An arginine, long and positively charged, stands among small, mostly nonpolar side chains on a β-sheet of our target, a bacterial SnoaL-like domain-containing protein. Facing it is an 89-residue minibinder. All structures here are modeled, so read every effect on binding as a prediction rather than a measurement.

The target sequence is: MTIRLPDAIAAYFAADKNGDEQALCECFTQDAVVVDEGNTYTGKSAIRNWMAHASKQYSYTVEPFAISDVGGRTVVTSHLVGDFPGSPLNLRYAFVLRKGKIAELEIAP

The starting binder is: DERDTADIYFAIPSKKGERDVNVNMLATKDKNGKWKLDVTGFSVEDEDGEVEIEESELYDYFFGEKEYKEFEKEYEEIADEELEYLESQ

In silico complex, binder last:
Amino acid sequence: MTIRLPDAIAAYFAADKNGDEQALCECFTQDAVVVDEGNTYTGKSAIRNWMAHASKQYSYTVEPFAISDVGGRTVVTSHLVGDFPGSPLNLRYAFVLRKGKIAELEIAP
Amino acid sequence: DERDTADIYFAIPSKKGERDVNVNMLATKDKNGKWKLDVTGFSVEDEDGEVEIEESELYDYFFGEKEYKEFEKEYEEIADEELEYLESQ
């Protein structure tokens, strides 16, 4: 199941699925902010480290199935299945896009 | 106001995986501050792109009443979760 996503967001999920760290970093603005599991990562260097850590910790698949636009955010809901505690679950990826790149991303249930 | 509306789009697979049905909804916050969802359209993807379908035609995309009822249950569950999310923001 594949929903249509804005180009920057589609590139994010494709790069994540392929483990393509360089492509994933290119999806973000230079000073982008990611919030995941209550931790904040600011700038491409911190975000690259966040990506590398996440891929080592668990093995999982991500299937986007819903998208909404609210309050200047694009929220993508994805179904995740993997070896993490609480699998399977749905997570919401709340993006703020700026000039075709991700300026902010928060991942939460 | 953009904070008082949300455009929502999601895809529901058939149980046999032959066709996804896309659901478009508009969420609006009423005068009491409560969110309400309205279905604004259905569509399917074919080789030339997304094709809008009428609600009266939805049954034809499933293999009978059982699969149609399961579709309704799934989109209602997704809609309920999206509504909960909006209310929590």

The binder's first strand pairs with a target strand, with D7, Y9 and A11 making backbone hydrogen bonds to target D69, I67 and F65. On the binder's second helix, E81, E82 and Y85 meet that arginine, target R92. Each round alters the working design, the best binder so far.

Will A11E let the binder engage the target more strongly? No, predicted binding is about the same. Glutamate keeps the backbone bond to target F65 and reaches target M1, but sits near the like charge of target E63. Contact and repulsion may cancel, and A11 stays.

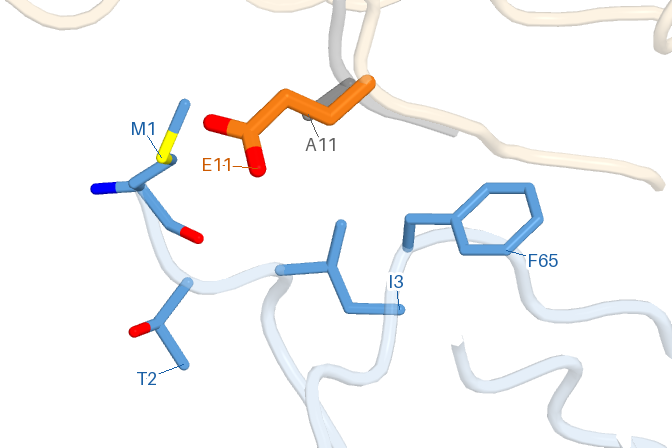
A11E is shown with the old side chain gray, the new one orange, and target M1, T2, I3 and F65 blue. Here and below, any dashes link polar atoms that lie close in one sampled model; the discussion ignores those that don't recur across predictions.

What is the net effect of D7T/E70T/E82V? A large predicted loss. Binder E82 had a hydrogen bond to target T77 and a salt bridge to target R92, while D7 bonded through its backbone and helix residue E70 had no steady partner. The variant cannot be placed reliably, and no single substitution can be blamed.

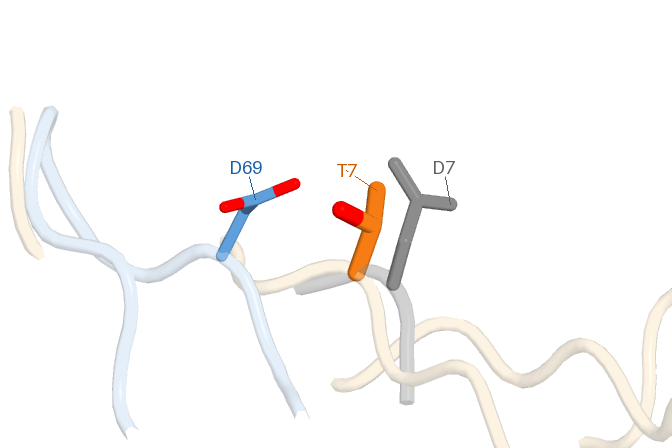
D7T is shown beside target D69.

Before E45D goes on the order sheet, does it hurt binding? No, it is predicted to be essentially neutral. Neither acid makes lasting contact with the target from this spot on the binder's third strand, and E45 stays.

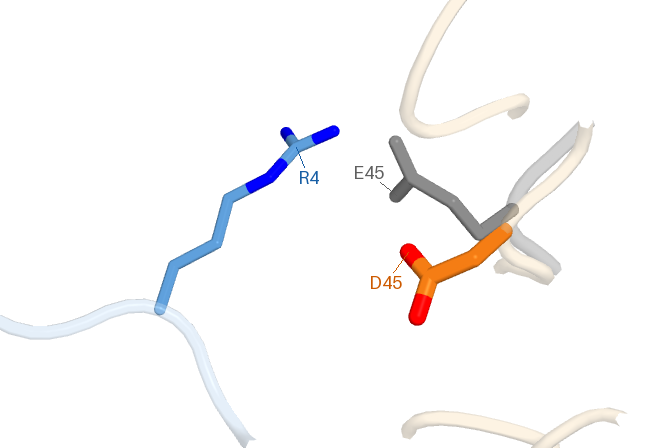
E45D is shown with target R4.

What would you predict for E81H? Probably weaker engagement. The helix glutamate had a backbone-mediated hydrogen bond to target R92, and histidine removes a negative charge near that arginine. This may matter, though the variant's placement is too uncertain to tell.

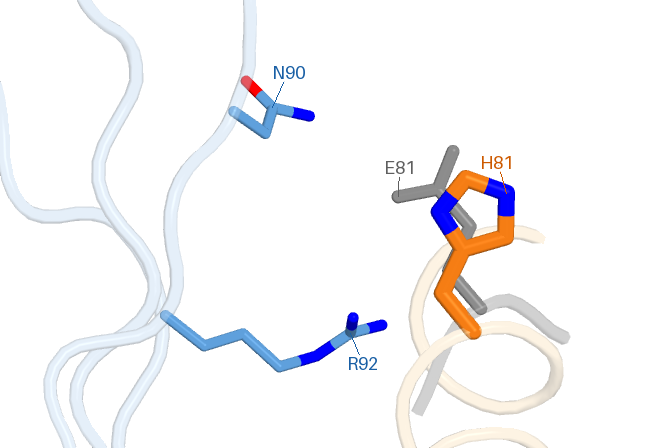
E81H is shown with target N90 and R92.

Will D7I strengthen the binder's hold? No, the modeled hold is about equal, so D7 stays. Both residues bond to target D69 backbone to backbone, an interaction that needs no particular side chain.

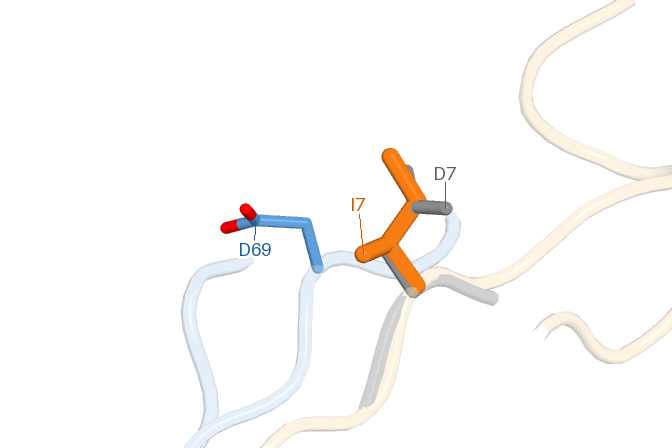
D7I is shown beside target D69.

What does P13I do on balance? It gives a net loss in predicted binding. The first-strand proline had no steady partner, whereas isoleucine rests against target M1. The added contact does not explain the loss; perhaps proline's rigidity helps shape the binder.

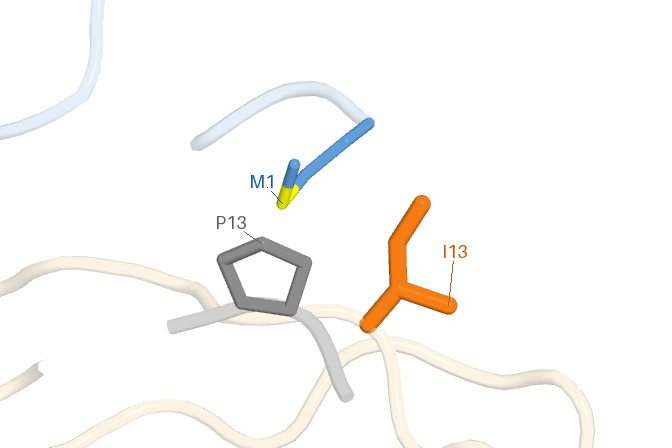
P13I is shown with target M1.

Would D4I/Y9F/A11V hurt binding? No, it is predicted to help, and it becomes the working design. Binder position 4, previously without a partner, now lies against target V70. F9 keeps its backbone bond and packing with target I67, while exchanging target I3 for S68 and D69. V11 bonds to the backbone of target T2 instead of F65 and nestles against target T2, I3 and R4.

The whole binder shifts. Its T5 gains a backbone bond to target G71, and its F10 and I12 reach target M1, while A6, I8 and F10 lose their earlier packing. The more hydrophobic strand seems to suit this arrangement, but the round cannot divide the credit.

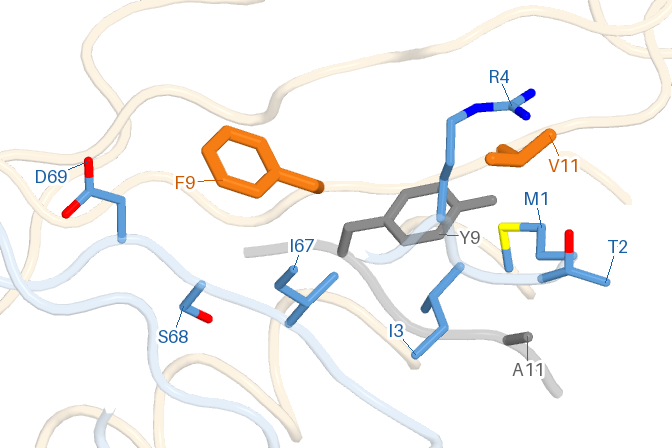
Y9F and A11V are shown with target M1 to R4 and I67 to D69.

What should we expect from E82Y? Probably much weaker engagement. In the shifted arrangement, binder E82 hydrogen-bonds to target S68 and lies against it and target V70. The tyrosine variant has no dependable placement, possibly because the ring is too bulky here.

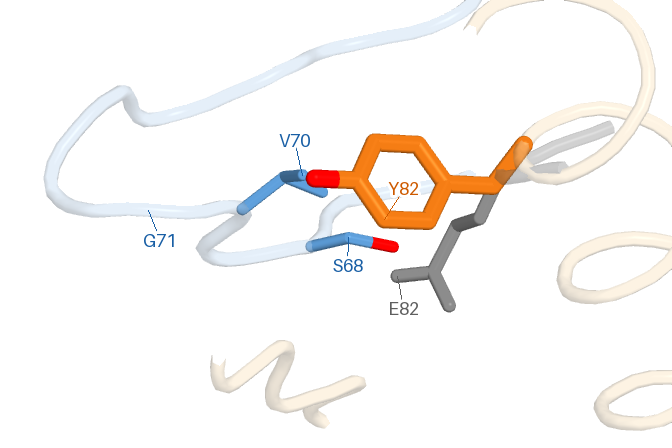
E82Y, laid onto the earlier design's pose, is shown with target S68, V70 and G71.

Will V11H make the binder engage more strongly? No, far less strongly, by prediction. Valine fitted against target T2, I3 and R4, and with histidine the binder's position becomes uncertain. A larger, more polar ring may fit this stretch poorly.

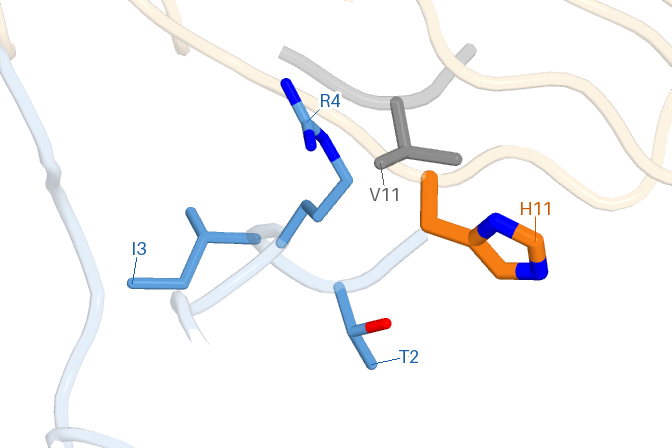
V11H is shown with target T2, I3 and R4.

What is the net effect of E82V alone? A predicted gain, which is carried forward. Valine gives up the hydrogen bond to target S68 but stays against target V70, suggesting that a compact nonpolar group suits this spot better than glutamate or tyrosine. The same substitution was part of a heavy loss earlier, but with two companions and before the binder shifted.

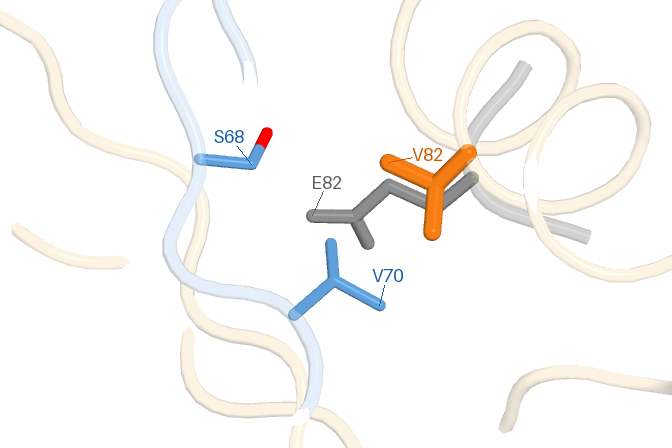
E82V is shown with target S68 and V70.

Before we order I4L/T5W/V11L, does it harm binding? Yes, predicted binding suffers. W5 keeps the backbone bond to target G71, and L11 keeps valine's partners, but L4 leaves target V70 and only grazes G71. That lost packing is a plausible cause, though no substitution is tested alone.

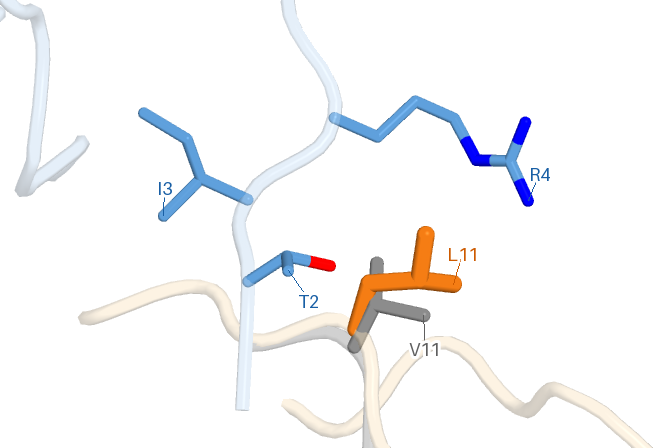
V11L is shown with target T2, I3 and R4.

What follows from I8A? Probably weaker engagement. Both side chains only brush target I67 and S68, and binder A6 even gains contact with target V70, so the interface offers no clear reason. Isoleucine may be better at holding the first strand in shape.

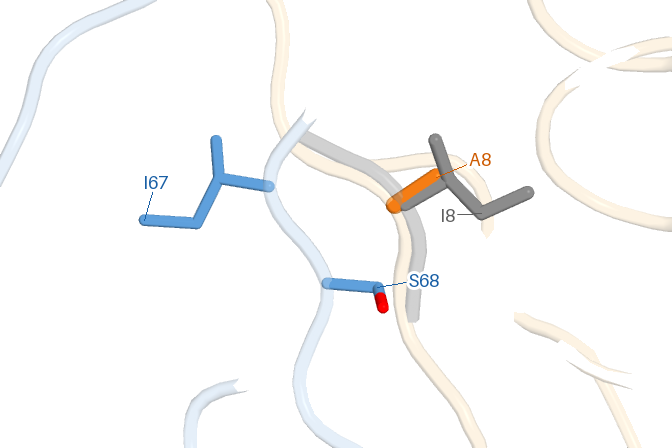
I8A is shown with target I67 and S68.

Will K69E tighten binding? No, it is expected to stay about the same, and K69 remains. This second-helix position has no steady target partner with either charge, which probably explains the indifference.

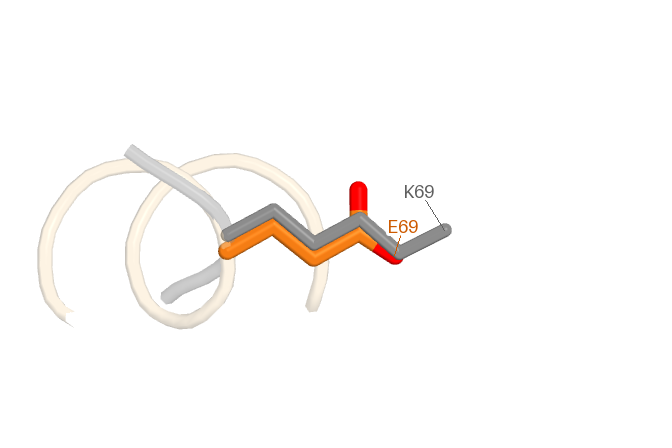
K69E is shown with no target residue close enough to draw.

How does V11A come out overall? As a large predicted loss. Alanine only skims target M1, T2 and R4, without valine's packing or its backbone bond to T2. Binder F9 also loses its backbone bond to target I67, so valine appears to help seat the strand beyond its own position.

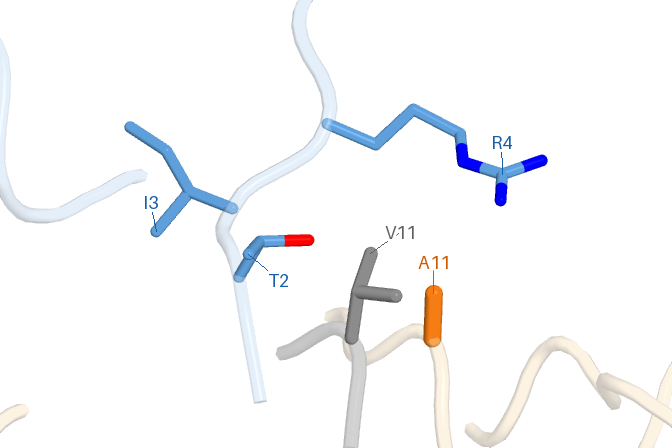
V11A is shown with target T2, I3 and R4.

Does F9V cost the binder anything? Yes, predicted binding suffers badly. Phenylalanine lay along target I67, S68 and D69, whereas valine makes only glancing contact with target I3 and I67 and lacks the backbone bond. Binder V11 loses target I3 as well, suggesting that positions 9 and 11 support each other.

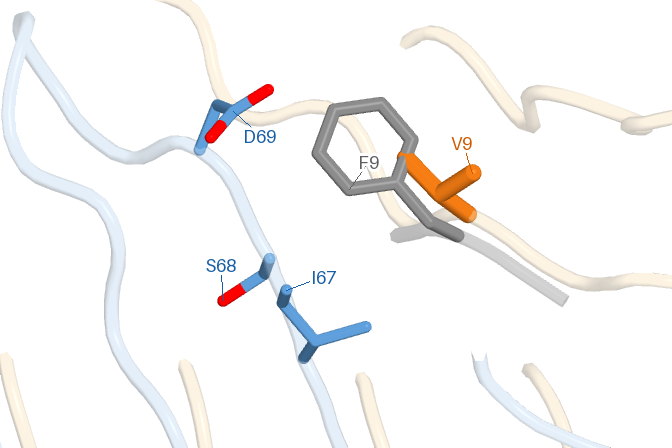
F9V is shown with target I67, S68 and D69.

What would you predict for Y85F? Probably no change in engagement, so Y85 stays. Either ring reaches from the helix to cover target V70, V75, R92 and A94, which implies that the hydroxyl adds little.

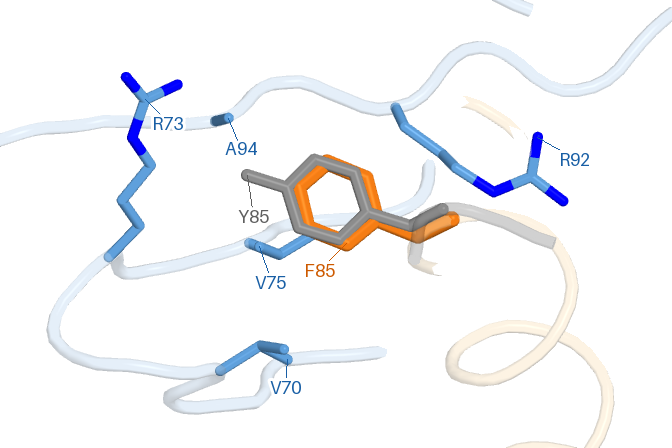
Y85F is shown with target V70, R73, V75, R92 and A94.

Will F10Y/D20A/E74W give a stronger hold? No, the predicted hold is far weaker. Y10 and W74 keep contact with target M1, and W74 adds target I3, but A20 on the second strand loses the salt bridge to target R4. Binder E45 picks up that arginine, yet F9 loses its backbone bond to target I67 and its contact with S68, and V11 loses target I3. The first strand may be unseated, though by which substitution is unclear.

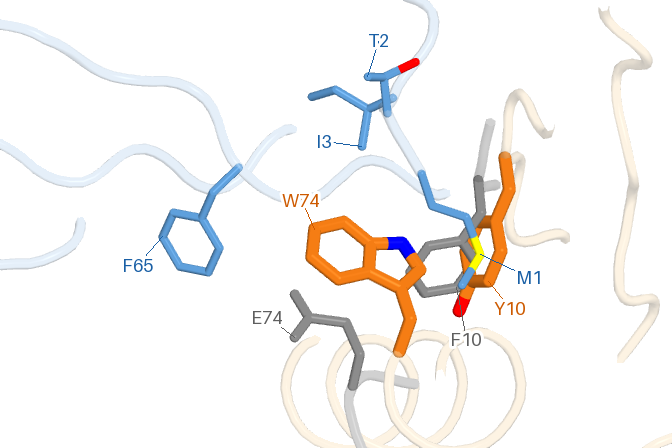
F10Y and E74W are shown with target M1, T2, I3 and F65.

What is the net effect of I78A? A gain in predicted binding, and it joins the working design. Isoleucine rested on target A66, which alanine hardly reaches. Binder E81 now lies against target F65 and T77 and hydrogen-bonds to target N90, although binder E84 loses its salt bridge to target R92. The smaller side chain may let the helix settle more favorably on the sheet.

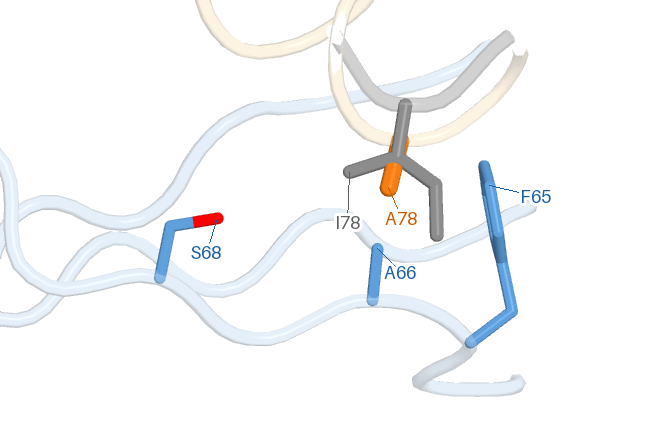
I78A is shown with target F65, A66 and S68.

The best design overall carries D4I/Y9F/A11V/I78A/E82V and is predicted to bind far better than the start, with a confidently modeled interface.

Its sequence is: DERITADIFFVIPSKKGERDVNVNMLATKDKNGKWKLDVTGFSVEDEDGEVEIEESELYDYFFGEKEYKEFEKEYEEAADEVLEYLESQ

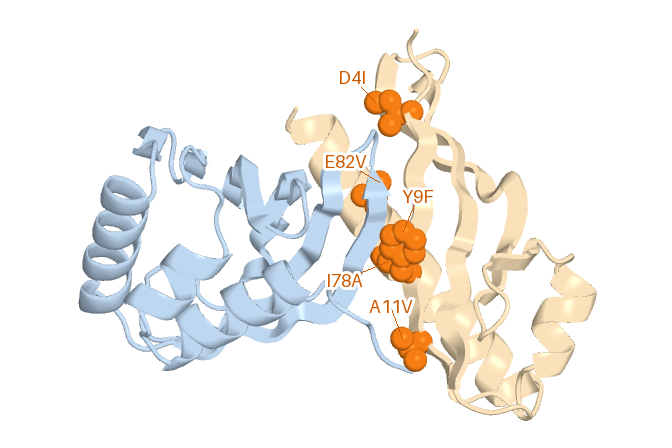
The final complex is shown with the target pale blue, the binder pale orange, and side chains that differ from the start as orange spheres.

So what does this target want from a binder? The predictions favor a strand whose positions 5, 7, 9 and 11 make backbone bonds to target G71, D69, I67 and T2. They favor phenylalanine at 9 and valine at 11, with isoleucine kept at 8 and proline at 13. Target V70 is best met by a hydrophobic cluster of binder I4, V82, L86 and an aromatic ring at 85, either tyrosine or phenylalanine. A small residue is preferred at binder position 78. Around this core, the best model pairs binder E18 and D20 with target R4 and binder E81 with target R92, while binder F10, I12, F71 and E74 surround target M1.

The predictions argue against shrinking binder positions 8, 9 or 11, placing histidine at 11 or 81, or placing tyrosine at 82. They also caution against adding bulk just to gain a contact, since they seem to reward side chains sized to let the strand and helix sit on the target together.